# Refining a minibinder against a cupredoxin domain-containing protein

The binder covers a patch of loops and neighbouring helix on a cupredoxin domain-containing protein from Sphingomonadaceae. This surface mixes hydrophobic phenylalanine and leucine side chains with histidines and a polar, glycine-rich loop.

Target sequence: MKHIAYLAVAVALIAPSAAQNPARVEIVLANFKFTPSAISLKAGQPVTLHFVNQGSGGHDFTAPEFFKAATMDTATRAKLGKKGRIDLSAGDSADVTLTPKVGNYKVKCGHFLHAGFGMTGTIIVS

Starting design, a helical minibinder of 63 residues: QEYTKEEVLKIVDKFAEEYGDKAEKWVKIFKKELDKNEGPFSAEDIEEGMEGLEEKVKEAAKQ

Predicted structure:
């Protein structure tokens, strides 16, 4: 009877650990605005950024220093390219999963006039 | 249709004449961003830019 308990414990120790789903942070892109415009993340903790373009035109989320400092898989890095941005057509969405590094980072939309009219933000990783 | 920088400046200057001092800040921002780009500029970008300019000026006038 007591020996059956050891078998159950051994099976639990061998069971593959389920990866926890990263926290999700929604970022809405609308005409001339990121919502939220100030994004707080925890250093070293995986996060999925869910970008949604609710505007009628194209937008991007340009943050080269933030993405350069973050850890992410090779496929995700390739999508960002050298400019460190996520491009979204009107009505599109995208997910980016990464582990951020401590720091304060600037964000802007790179579309003509968008940053000048206030489409900017910050990412604080602490 | 595409616009040259000079054609866009003419459109923006006409807007500035219509709205006067209320538009001064936003027209200056528009022109500064225009100067950073060589063009040509798409009709869509200019239409969106002028709509945004008008919204900013109307927002300022409410205050």
């Amino acid at each position: 009877m007591k020996h059956i308990a050891y078998l159950a414990v051994a099976v639990a120790l061998i069971a593959p650990s389920a990866a926890q789903n990263p926290a999700r942070v929604e970022i809405v892109l609308a005409n001339f605005k990121f919502t939220p415009s100030a994004i707080s993340l925890k250093a070293g903790q995986p996060v999925t950024l869910h970008f949604v373009n609710q505007g009628s035109g194209g937008h991007d989320f340009t943050a080269p220093e933030f993405f350069k400092a973050a850890t992410m898989d090779t496929a995700t890095r390739a999508k960002l390219g050298k400019k460190g941005r996520i491009d979204l057509s009107a009505g599109d969405s995208a997910d980016v999963t990464l582990t951020p590094k401590v720091g304060n980072y600037k964000v802007k939309c790179g579309h003509f006039l968008h940053a000048g009219f206030g489409m900017t933000g910050t990412i604080i990783v602490s | 249709q595409e616009y040259t920088k000079e054609e866009v400046l003419k459109i923006v200057d006409k807007f500035a004449e219509e709205y006067g001092d209320k538009a001064e800040k936003w027209v200056k921002i528009f022109k500064k961003e225009l100067d950073k780009n060589e063009g040509p500029f798409s009709a869509e970008d200019i239409e969106e830019g002028m709509e945004g300019l008008e919204e900013k000026v109307k927002e300022a006038a409410k205050q």

The structures are predicted, and every binding outcome is computed from them rather than measured. Each mutant is built from the best design so far, the incumbent, and compared with it.

At the start, binder F30, L34 and F41 lie against target F112, while binder F30 and E33 meet target L113. Binder W26, I29, L53 and K56 gather around target F117, and binder E48 hydrogen-bonds to target H114.

## E47→R and E48→Q

The mutant carrying E47→R and E48→Q ranks better than the starting design. In binder helix 3, E47 has no stable contact, and R47 only grazes target S56 and G57. Q48 gives up the glutamate's bond to target H114, instead resting on target G57 and hydrogen-bonding to the backbone of G58. A neutral amide may suit this exposed backbone, though neither replacement is tested alone. Both are carried forward.

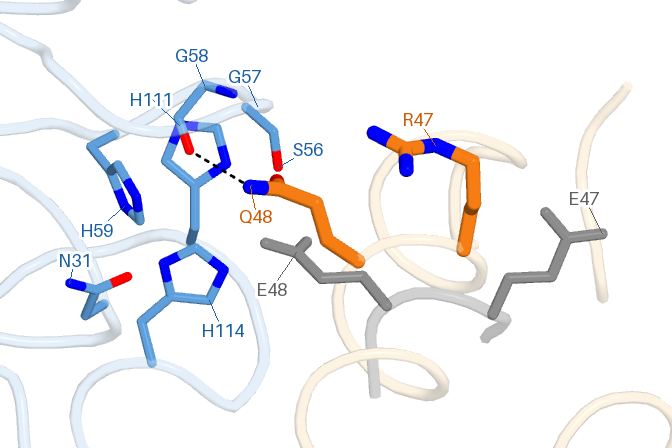
Binder E47→R and E48→Q near target S56, G57, G58 and H114, with old side chains gray, new ones orange and target residues blue. Only one of the repeated predictions is pictured each time, with dashes for its possible hydrogen bonds; the text goes by what most predictions agree on, which may be fewer bonds.

## F30→R

F30→R is predicted to impair binding severely. In binder helix 2, F30 lies against target F112 and L113, whereas the arginine mutant cannot be placed on the target with confidence. A flexible, charged side chain is probably a poor substitute for a ring between these hydrophobic residues.

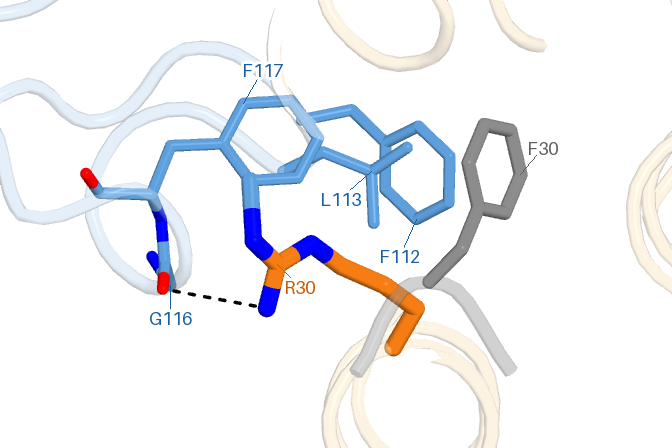
Binder F30→R with target F112, L113, G116 and F117.

## W26→M and E33→M

Together, W26→M and E33→M underperform badly in silico. In the incumbent's helix 2, W26 contacts target F117, and E33 contacts target L113 and G116. The mutant yields no reliable complex. Losing the broad tryptophan ring is a plausible cause, but the two effects cannot be separated.

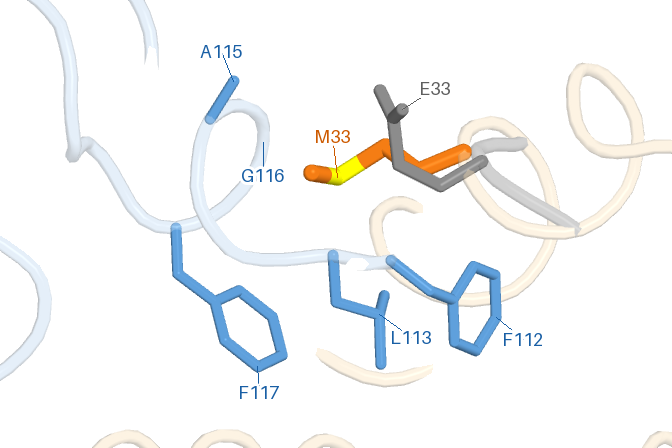
Binder E33→M, overlaid on the earlier design's placement, with target F112, L113, G116 and F117.

## E55→M

With E55→M, the design is expected to be a much stronger binder. The helix 3 glutamate has no lasting contact, but methionine reaches target N31 and F32. Its flexible, nonpolar chain probably suits the face of the F32 ring better than a carboxylate does. Elsewhere, binder E51 gains a hydrogen bond to target S56, and binder N37 meets target F112 as binder I46 leaves it. This mutant becomes the incumbent.

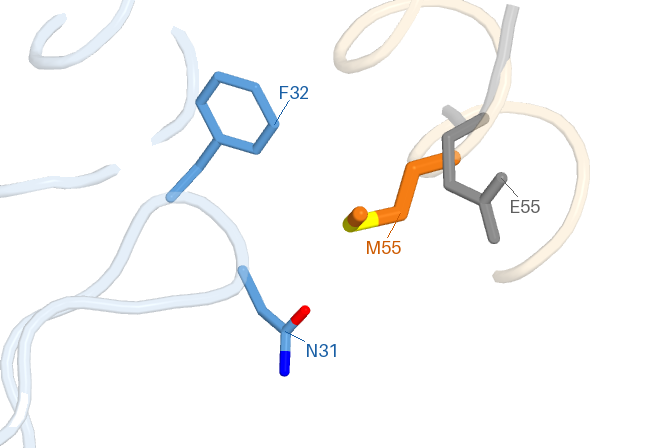
Binder E55→M beside target N31 and F32.

## L34→Y

The L34→Y mutant ranks far worse. Both leucine and tyrosine at this helix 2 position lie against target F112, so the contacts do not explain the drop. The larger ring or its hydroxyl may fit poorly among the neighbouring hydrophobic side chains.

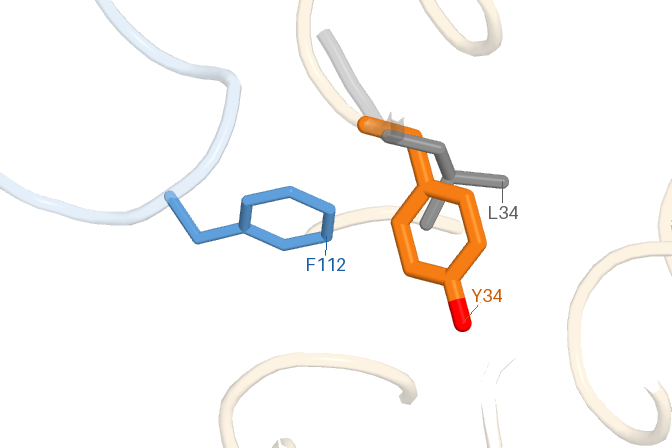
Binder L34→Y beside target F112.

## F41→I and K56→R

Combining F41→I with K56→R is predicted to impair binding. In the binder's loop, I41 keeps the phenylalanine's contact with target F112. In helix 3, K56 leans on target F117 and hydrogen-bonds to its backbone. R56 retains that bond and adds bonds to the backbone of target N31 and F32, but it no longer leans on F117 and comes close to the positive target K33. Charge repulsion or the smaller side chain at binder position 41 could outweigh the new bonds.

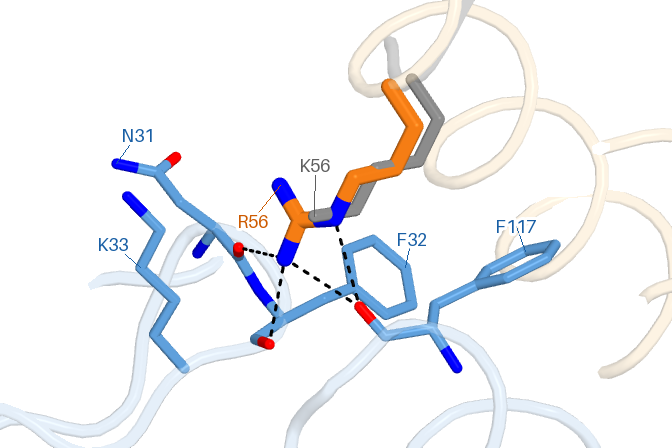
Binder K56→R with target N31, F32, K33 and F117.

## F30→M

F30→M gives what is expected to be a much weaker binder. Methionine keeps the phenylalanine's contact with target L113 but misses F112, and binder I29 loses touch with target F117. Since arginine also fares badly here, the ring's shape and reach seem to matter, and hydrophobicity alone appears insufficient.

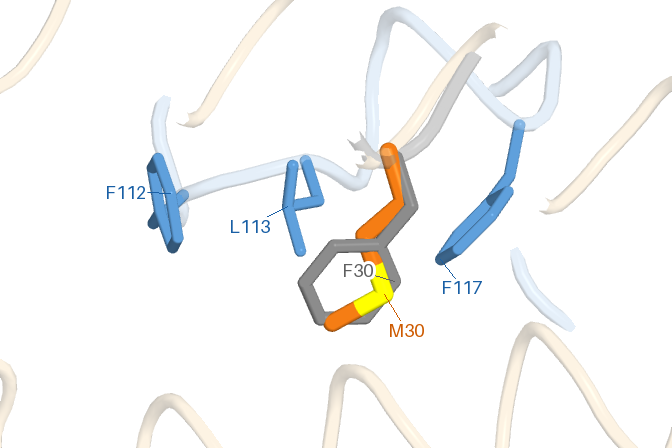
Binder F30→M with target F112, L113 and F117.

## N37→S

N37→S leaves the ranking essentially unchanged. Asparagine and serine in this binder loop both touch target F112, suggesting that the contact does not depend on the amide. The incumbent keeps N37.

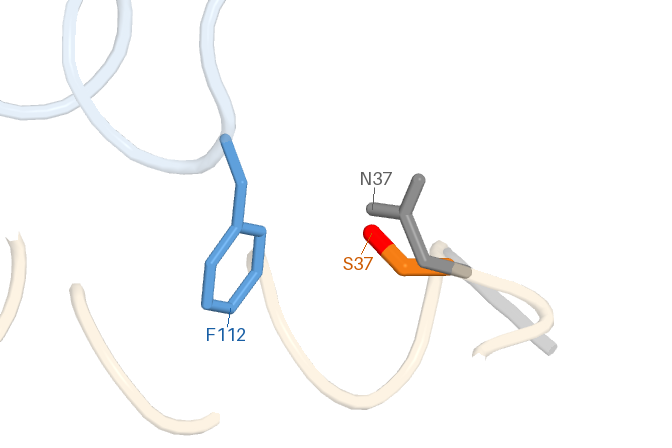
Binder N37→S beside target F112.

## G52→L

The G52→L mutant performs about as well as the incumbent in silico. Glycine in helix 3 only brushes target F32 and F117, while leucine contacts both, along with L113 and H114. Other contacts shift: binder F30 gains target F117 and binder Q48 gains target F32, but binder M55 loses target N31. The added packing may be offset by this rearrangement, and G52 stays.

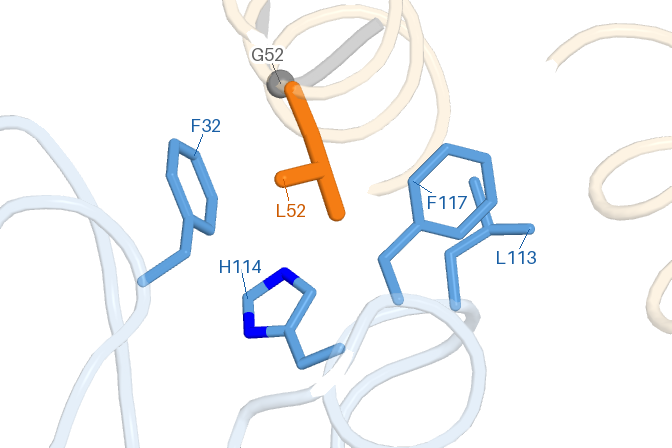
Binder G52→L among target F32, L113, H114 and F117.

## G49→Y

Introducing G49→Y is predicted to impair binding greatly. This helix 3 glycine lies just within reach of target L113 and F117, and with tyrosine no dependable arrangement of the two proteins emerges. The ring probably needs more room than the gap allows.

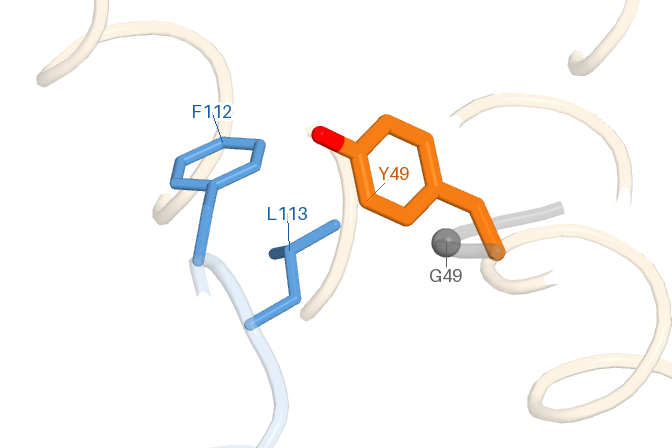
Binder G49→Y with target F112 and L113.

## Q48→W

Q48→W ranks worse than the incumbent. Tryptophan preserves the glutamine's contact with target G57 and its bond to the G58 backbone. It also spreads over target F32, S56, H59 and H114, hydrogen-bonding to H114. These extra contacts do not account for the decline, though a rigid, bulky ring may be awkward against this largely polar patch.

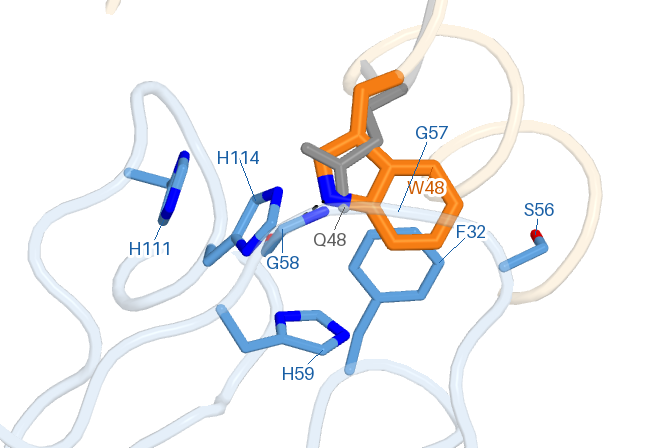
Binder Q48→W with target F32, S56, G57, G58, H59 and H114.

## E33→D

E33→D makes little difference to predicted binding. The shorter acid in helix 2 still touches target L113, although binder D45 loses its contact with target F112. Side-chain length seems unimportant between these two acids, and E33 is retained.

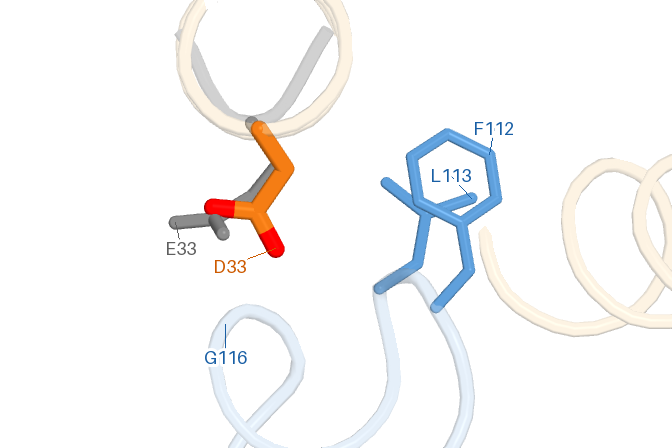
Binder E33→D with target F112, L113 and G116.

## L34→F and G52→H

The pair L34→F and G52→H underperforms by a wide margin in silico. In the incumbent, L34 rests on target F112 and G52 skims target F32 and F117, but the mutant's placement is too uncertain to assign contacts. The tyrosine result makes a ring at binder position 34 suspect. Histidine at position 52 could also contribute, even though leucine is tolerated there.

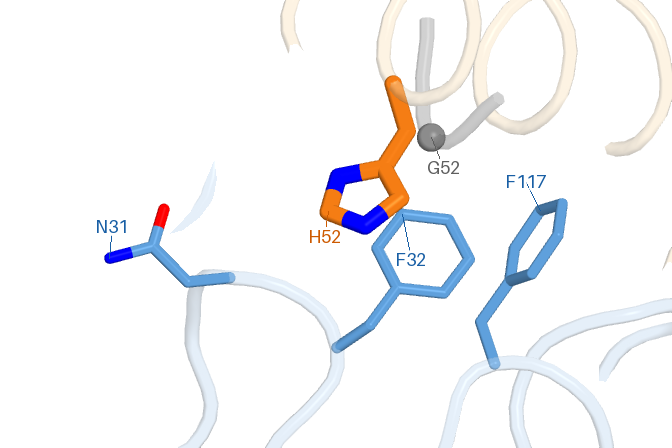
Binder G52→H with target N31, F32 and F117.

## G49→A

The G49→A mutant outperforms the incumbent in silico. Where glycine only grazes target L113 and F117, alanine sets its methyl group against target F112. Binder Q48 gains contact with target H114 and binder E51 with target F32, while binder I29 leaves target G116 and F117 and binder D45 leaves F112. The methyl probably fills a small gap, and alanine also favors helix formation more than glycine does. A49 joins the incumbent.

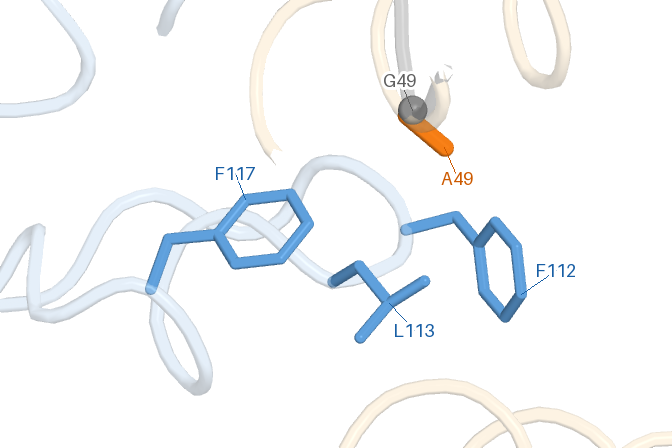
Binder G49→A with target F112, L113 and F117.

## D45→I and A49→N

With D45→I and A49→N, the mutant is expected to be a far weaker binder. Position 45 in binder helix 3 stays peripheral, with aspartate brushing target H111 and F112 and isoleucine only F112. N49 trades the alanine's packing on target F112 for a bond to its backbone and contacts with L113 and F117, and binder E51 loses target F32. A larger, polar group may be costly in this tight hydrophobic space, but I45 could share the blame.

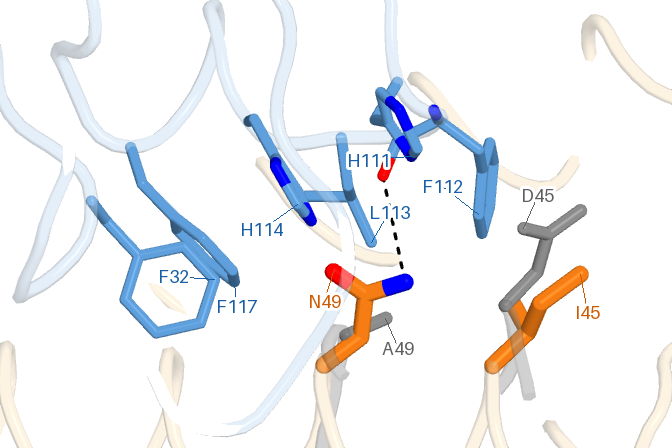
Binder D45→I and A49→N with target F32, H111, F112, L113 and F117.

## A49→V

A49→V ranks worse. Valine keeps the contact with target F112 and adds L113, while target F32 loses binder E51 and gains binder Q48. Valine is nonpolar like alanine, so its branched bulk or lower helix propensity is the likelier problem.

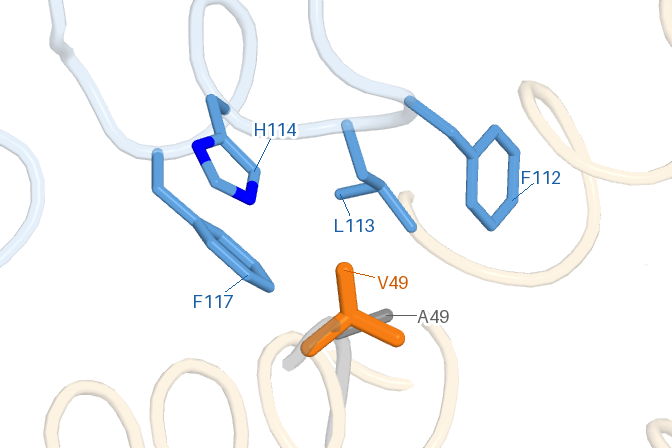
Binder A49→V with target F112, L113, H114 and F117.

## A49→I and M55→V

Pairing A49→I with M55→V is predicted to impair binding sharply. The incumbent's A49 meets target F112 and its M55 meets target N31 and F32, whereas the mutant has no trustworthy bound structure. Isoleucine may crowd position 49, and valine may lack the methionine's reach, but their separate effects are unknown.

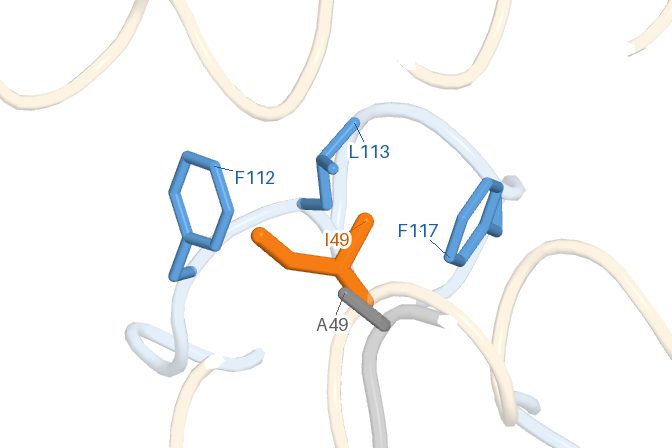
Binder A49→I, overlaid on the earlier design's placement, with target F112, L113 and F117.

## The final design

The best design carries E47→R, E48→Q, G49→A and E55→M. It ranks far better than the start, and its interface is predicted with confidence.

Final sequence: QEYTKEEVLKIVDKFAEEYGDKAEKWVKIFKKELDKNEGPFSAEDIRQAMEGLEMKVKEAAKQ

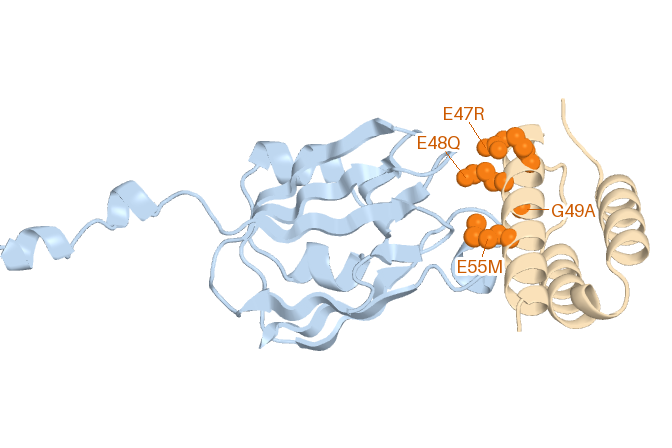
The whole final complex, with the target pale blue, the binder pale orange and side chains that differ from the start as orange spheres.

## What this target wants from a binder

The predictions favor a close hydrophobic fit around target F112, L113 and F117. Binder position 30 does best with phenylalanine, position 34 with leucine and position 49 with alanine. Binder W26, F41 and K56 also line this patch and are sensible to keep, although each is changed only alongside another residue.

Beyond that patch, the predictions favor methionine at binder position 55, long and nonpolar enough to cover target N31 and F32. Along the target's S56 to G58 loop, they favor the polar pair R47 and Q48, both of which hydrogen-bond to target backbone in the final model. Binder positions 33, 37 and 52 tolerate aspartate, serine and leucine respectively, without gain.

The models argue against side chains larger than alanine at binder position 49, aromatic rings at 34, tryptophan at 48 and loss of the ring at 30. They also suggest caution with positive charge near target K33. Additional contacts alone do not ensure better predicted binding, which appears to depend on matching each side chain to the space available.